The target is a DUF4160 domain-containing protein from Gammaproteobacteria.

Target sequence: MPSISMFYGLIVYMYFRDNRQHKLPHIHVRYQDEEVVVSISDGDVLEGRIPPAKMKLLQAWIELHKEELVADWALAATGEQPYKIEPLR

Starting nanobody, numbered sequentially along its chain: QVQLVESGGGMVQPGGSLRLSCAASGFTISDYYMSWVRRAPGKGPEWVSTIRDSSDTANYADSVKGRFTISRDNAKNTLYLQMNSLKPEDTALYYCAALTTRSPDVHWGQGTQVTVSS

Co-folded model of the target and the binder:
Amino acid sequence: MPSISMFYGLIVYMYFRDNRQHKLPHIHVRYQDEEVVVSISDGDVLEGRIPPAKMKLLQAWIELHKEELVADWALAATGEQPYKIEPLR
Amino acid sequence: QVQLVESGGGMVQPGGSLRLSCAASGFTISDYYMSWVRRAPGKGPEWVSTIRDSSDTANYADSVKGRFTISRDNAKNTLYLQMNSLKPEDTALYYCAALTTRSPDVHWGQGTQVTVSS
């Protein structure tokens, strides 16, 4: 699955049919060898972790692009590839 | 039953305007993020615009920014897309979608065709 964005060493992915218990709109974010799963609503951690400084950047990005993330989730729900979203600047 | 029905599509010349409607039934659109997504012939889906569930805050794809305006009328439970300065590359099947970040519910309409051609 291609990433939907990359910034500050974070790589953001969206998987709708994640067989884990994360049914609410969410994203997977990789930083180096670590991974966090966060809700799109407020960036709440559902699973895993990344360094706190990177988490703050991720949460800012989520808020700035929430409309796009919501649209991407709707696309992913149909099995379509989510749209790429501008990195945090 | 939950339903989204798009209308207002049609054939228009370049530079023209159209207003799409998306009428919702079975749920209240003010509780949802509402989006327009389009699919051009031979291409994958493209996000157009989204308006937030709790405000008039909206965002647009770069390709339509300044030309398209998303809005809603909560009293009529209807989402709109005003499309101005239409170009041939805007030709697509336009869908509306509804979802919240607090629920797994995702709702899609059947789409309305927009054709921009001389």

All structures and binding outcomes here are computed predictions, not measurements.

Problem: How does R52->K, in the binder's CDR2, affect binding strength?

Solution: Predicted binding strength decreases. Arginine forms salt bridges with target E63 and E67 and a hydrogen bond to the E63 backbone. Lysine yields no reliable pose, suggesting that charge alone is not enough.

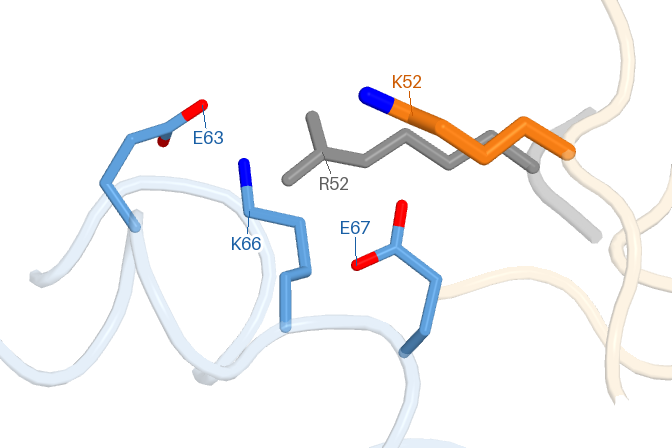
R52->K beside target E63, K66 and E67, with the old side chain gray, the new one orange and target residues blue. The close-ups each come from a single predicted structure, whose polar contacts are dashed; only those that persist from model to model count as bonds in the text.

Problem: Does pairing Y33->W in CDR1 with R52->S make a stronger or weaker binder than the starting design?

Solution: A much weaker one is predicted. Y33 originally rests against target K66 and V70, and serine cannot keep R52's salt bridges. The variant cannot be placed confidently, and this trial cannot divide the blame.

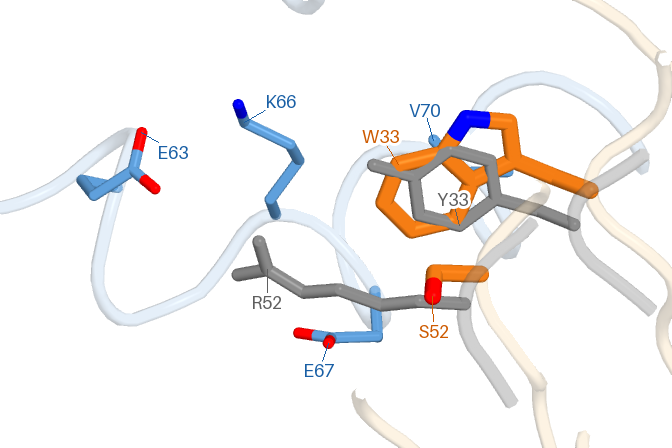
Y33->W and R52->S with target E63, K66, E67 and V70.

Problem: Does the binder attach better after R52->I alone?

Solution: No, it is predicted to attach far less well. No dependable pose emerges, plausibly because isoleucine offers the target's two glutamates neither charge nor hydrogen bonds.

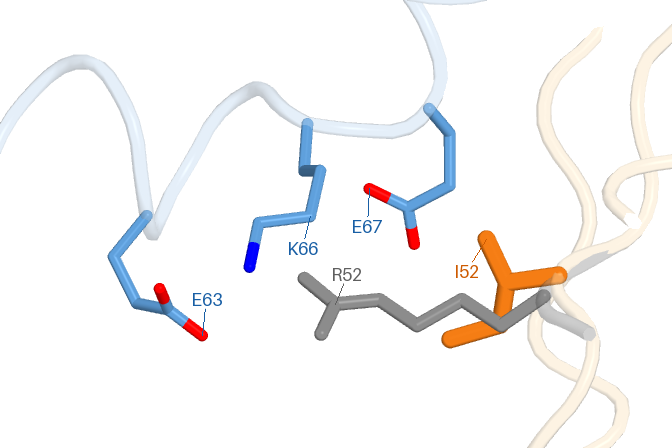
R52->I with target E63, K66 and E67.

Problem: What is the impact of T50->S in CDR2 together with P104->L in CDR3?

Solution: Modelled binding weakens. T50 lies against target E67, while P104 only grazes target K23 and L24. The new pose is uncertain, and neither replacement can be singled out.

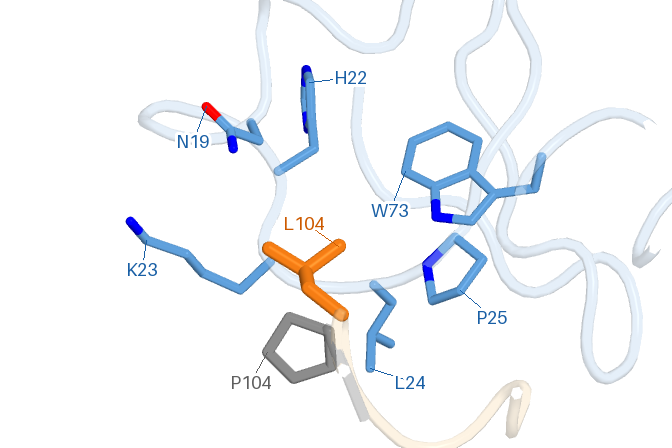
P104->L with target K23, L24 and their neighbours.

Problem: Is the CDR3 variant V106->I a stronger binder or a weaker one?

Solution: Neither; it is predicted to bind equivalently. Valine touches target A74 and A77, the larger isoleucine only A74, and binder W108 loses target L75. Valine stays.

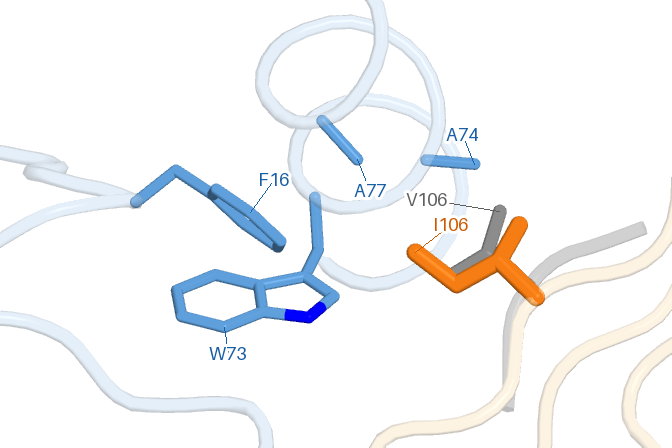
V106->I with target F16, W73, A74 and A77.

Problem: Does R102->Y in CDR3 help the binder attach?

Solution: No, computed attachment is about as before. Both side chains merely brush target L24, so this position seems to contribute little.

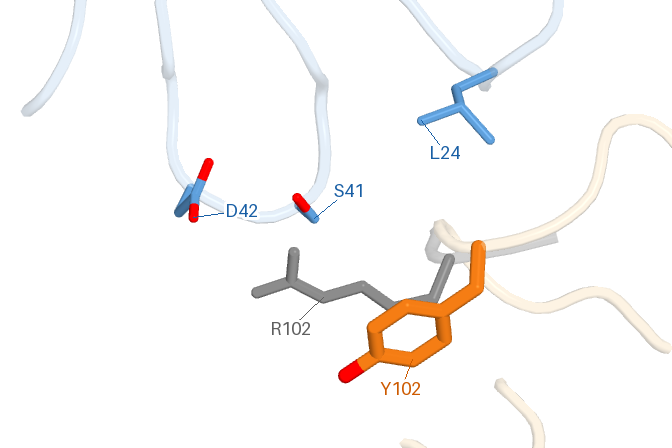
R102->Y with target L24, S41 and D42.

Problem: What does Y33->F do to binding strength?

Solution: Predicted strength is essentially unaffected. Both rings lie against target K66 and V70, suggesting the hydroxyl is dispensable. Binder N59 gains a hydrogen bond to target E68, while binder R39 and W108 lose target E80 and L75, respectively. The starting design stays.

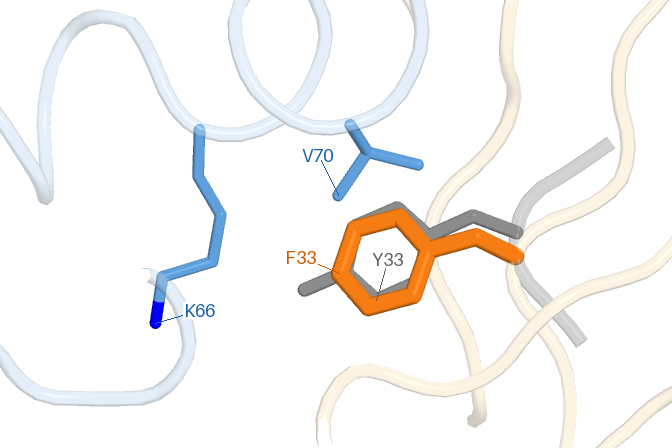
Y33->F with target K66 and V70.

Problem: Do T57->R in CDR2 and T101->L in CDR3 together give a stronger or weaker binder?

Solution: A stronger one is predicted, and both are carried forward. T57 hardly reaches target E67, whereas arginine forms salt bridges with E63 and E67 and hydrogen-bonds to the E63 backbone. Leucine keeps T101's contacts with target I40 and S41 and adds the nonpolar P25 and V70. Either replacement, or both, could be responsible.

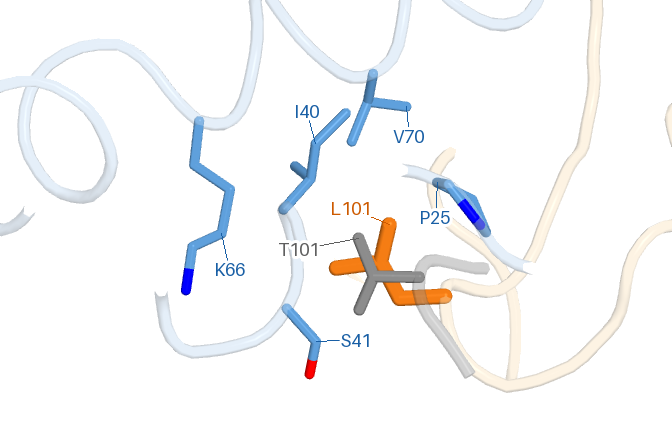
T101->L with target P25, I40, S41 and V70.

Problem: With R57 present, does the binder attach better after R52->I?

Solution: No, it is expected to attach less well than the best design so far. Salt bridges from R52 to target E63 and E67 vanish, isoleucine finds no lasting partner, and binder L99 loses target W73.

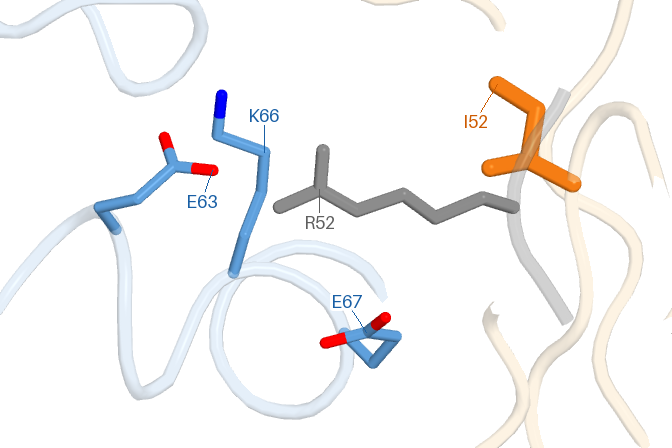
R52->I near target E63, K66 and E67.

Problem: How does L99->V in CDR3 change binding strength?

Solution: Predicted strength increases, and valine is kept. It retains leucine's contacts with V70 and A74 on the target helix but gives up W73. The contacts alone do not explain the gain.

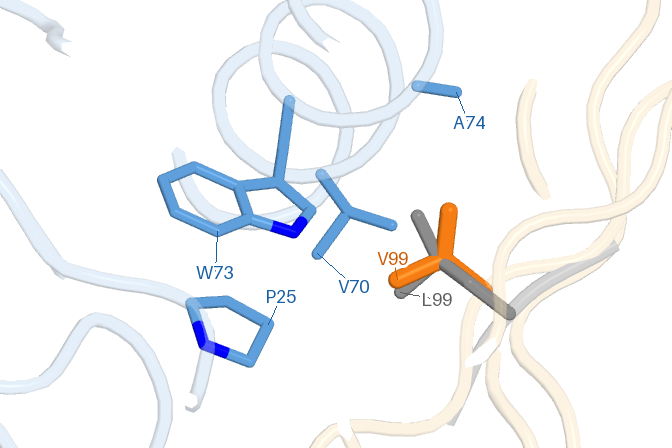
L99->V with target V70, W73 and A74.

Problem: Is the Y33->W variant stronger or weaker than the best design so far?

Solution: Stronger, by prediction, so tryptophan is carried forward. It keeps tyrosine's contacts with target K66 and V70 and adds E67, which binder W47 now also touches. The broader ring probably covers the helix more fully.

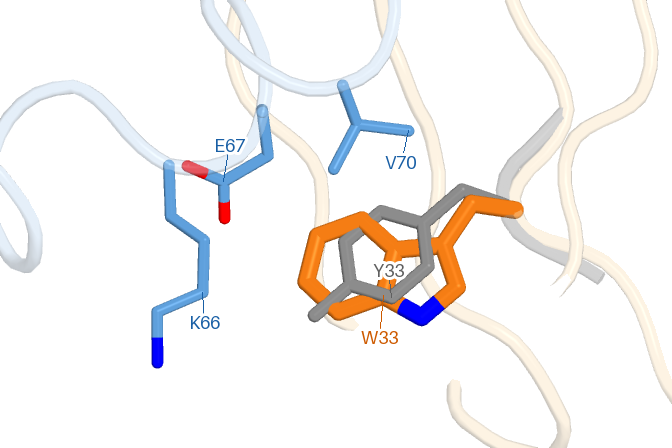
Y33->W with target K66, E67 and V70.

Problem: Does the binder attach better after L101->I?

Solution: No, modelled attachment is weaker. Leucine at this stage touches target P25 and S41, while isoleucine reaches only S41. Branching nearer the backbone may suit this spot less well.

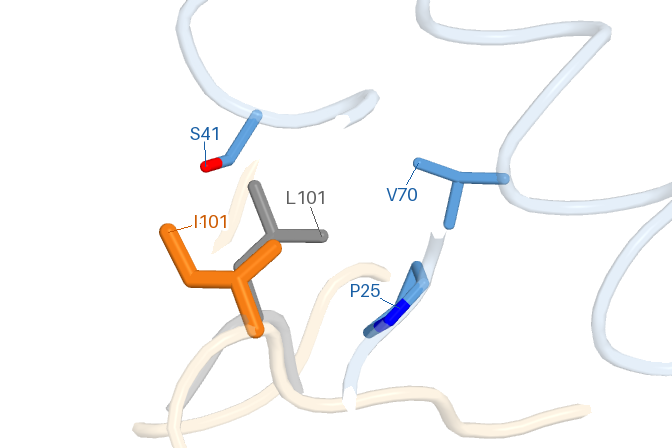
L101->I with target P25, S41 and V70.

Problem: What impact does R52->S have on its own?

Solution: Predicted binding hardly moves, and R52 stays. Serine loses the salt bridge to target E67 but also removes a positive charge near target K66. Binder R57, itself now near K66, gains a salt bridge and a backbone hydrogen bond with target E63, which may compensate.

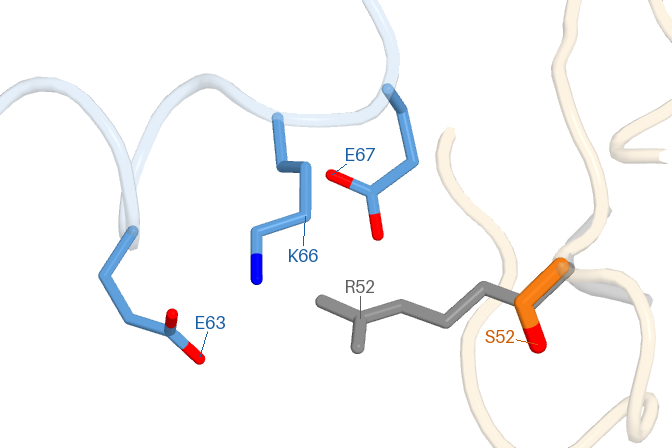
R52->S with target E63, K66 and E67.

Problem: Does T100->S in CDR3 make a stronger binder or a weaker one?

Solution: A stronger one is computed, and serine is kept. Both residues only skim target P25, so the contacts leave this result unexplained.

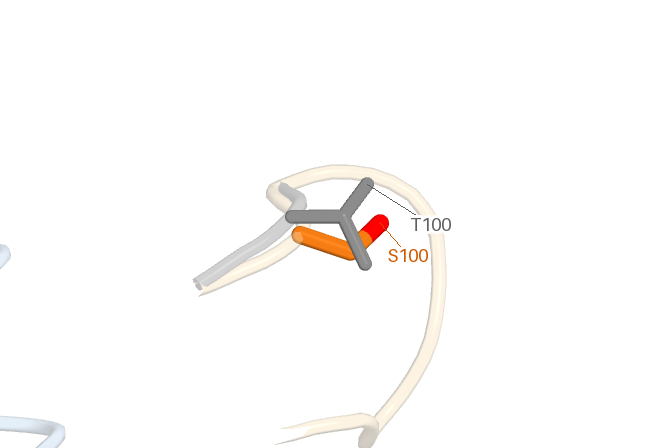
T100->S, with no target residue close enough to draw.

Problem: Does the binder attach better with both T50->I and R52->E?

Solution: No, it is predicted to attach far less well. Isoleucine touches target E67 and V70 but loses threonine's hydrogen bond to the E67 backbone. Glutamate forfeits R52's salt bridge and may be repelled by this acidic patch. Binder W47 loses target E67 and E68, although binder P45 and E46 gain backbone hydrogen bonds to target Y83. The two replacements' effects cannot be separated.

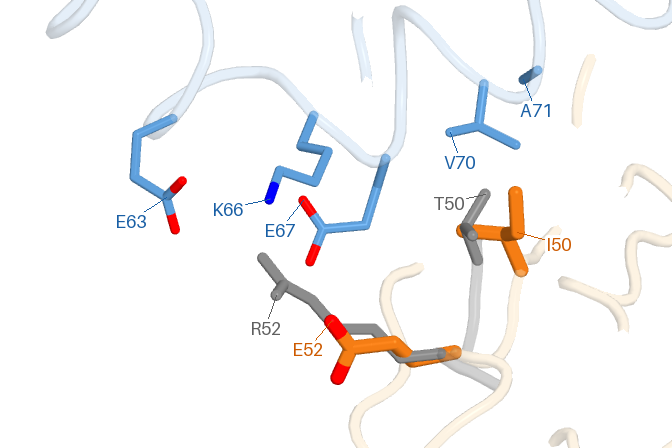
T50->I and R52->E with target E63, K66, E67 and V70.

Problem: How does W33->D affect binding strength?

Solution: Computed strength decreases. Tryptophan spans target K66, E67 and V70, whereas aspartate touches only V70, and binder R52 loses its salt bridge to E67. A small acid probably covers this surface poorly.

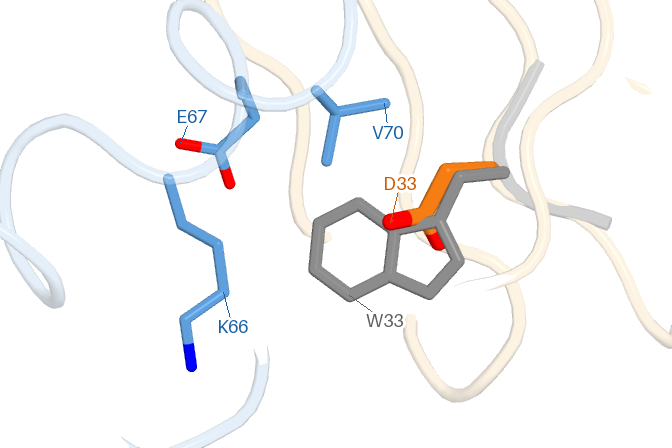
W33->D with target K66, E67 and V70.

Problem: Now that the binder carries S100, does R52->S make it stronger or weaker?

Solution: Neither; predicted binding is equivalent, and R52 remains. Its salt bridge to target E67 again disappears while binder R57 picks up target E63, consistent with one arginine covering for the other.

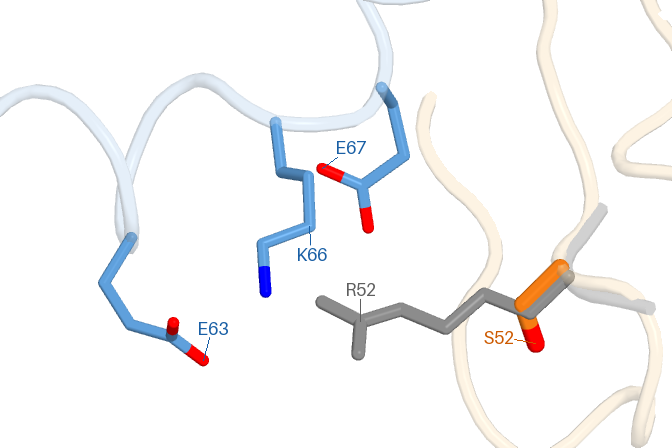
R52->S near target E63, K66 and E67.

Problem: Does the binder attach better after L101->Y?

Solution: No, predicted attachment is far weaker. Tyrosine keeps leucine's contacts with target P25 and S41 and even adds V70, so lost contacts are no explanation. Its bulky, rigid ring may fit poorly.

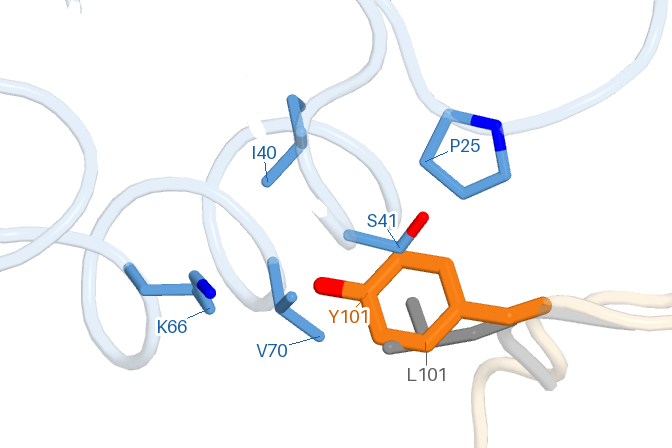
L101->Y with target P25, I40, S41 and V70.

Problem: What does R52->I do to the best design so far?

Solution: Predicted binding strength decreases. Isoleucine rests against target K66 and E67 without arginine's salt bridge. Binder R57 engages target E63 just as it does with serine, so the penalty may come from placing a nonpolar side chain among charges.

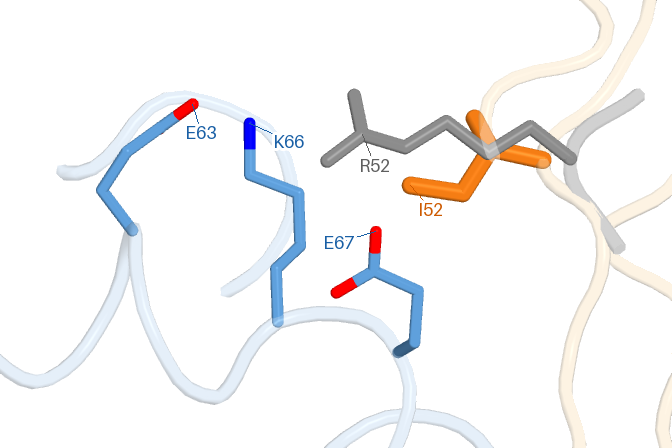
R52->I beside target E63, K66 and E67.

The best design overall carries Y33->W, T57->R, L99->V, T100->S and T101->L. It is predicted to bind far better than the starting design, with a confidently modelled interface.

Final sequence: QVQLVESGGGMVQPGGSLRLSCAASGFTISDYWMSWVRRAPGKGPEWVSTIRDSSDRANYADSVKGRFTISRDNAKNTLYLQMNSLKPEDTALYYCAAVSLRSPDVHWGQGTQVTVSS

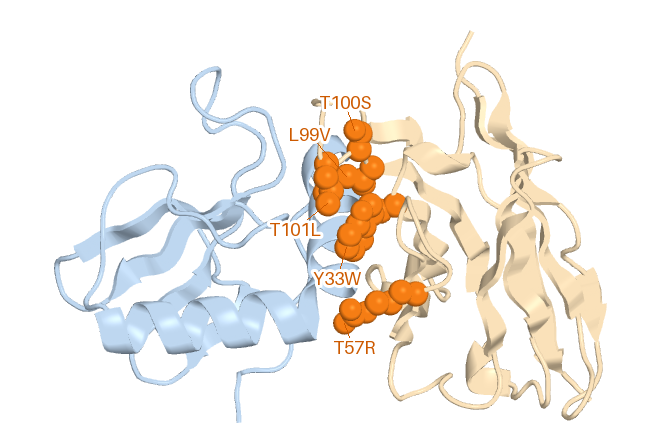
The final complex, with the target pale blue, the binder pale orange and side chains that differ from the start as orange spheres.

What, then, does this target want? The predictions favor positive charge facing its E63 and E67, supplied by binder R52 and R57, with binder T50 hydrogen-bonding to the E67 backbone. Along the target helix, they favor a broad aromatic ring at binder position 33 and a compact valine at 99. Leucine suits binder position 101, against target P25 and S41, and serine is preferred at 100 for reasons the contacts do not reveal. The binder's framework, never varied here, completes the interface: R39 pairs with target E80, while P45, W47 and W108 lie along the helix.

The predictions disfavor isoleucine at binder position 52 in every setting tried, and lysine there in the starting design, although serine is tolerated in later designs carrying R57. They also argue against aspartate at 33, isoleucine or especially tyrosine at 101, and the pairings of T50->I with R52->E and T50->S with P104->L.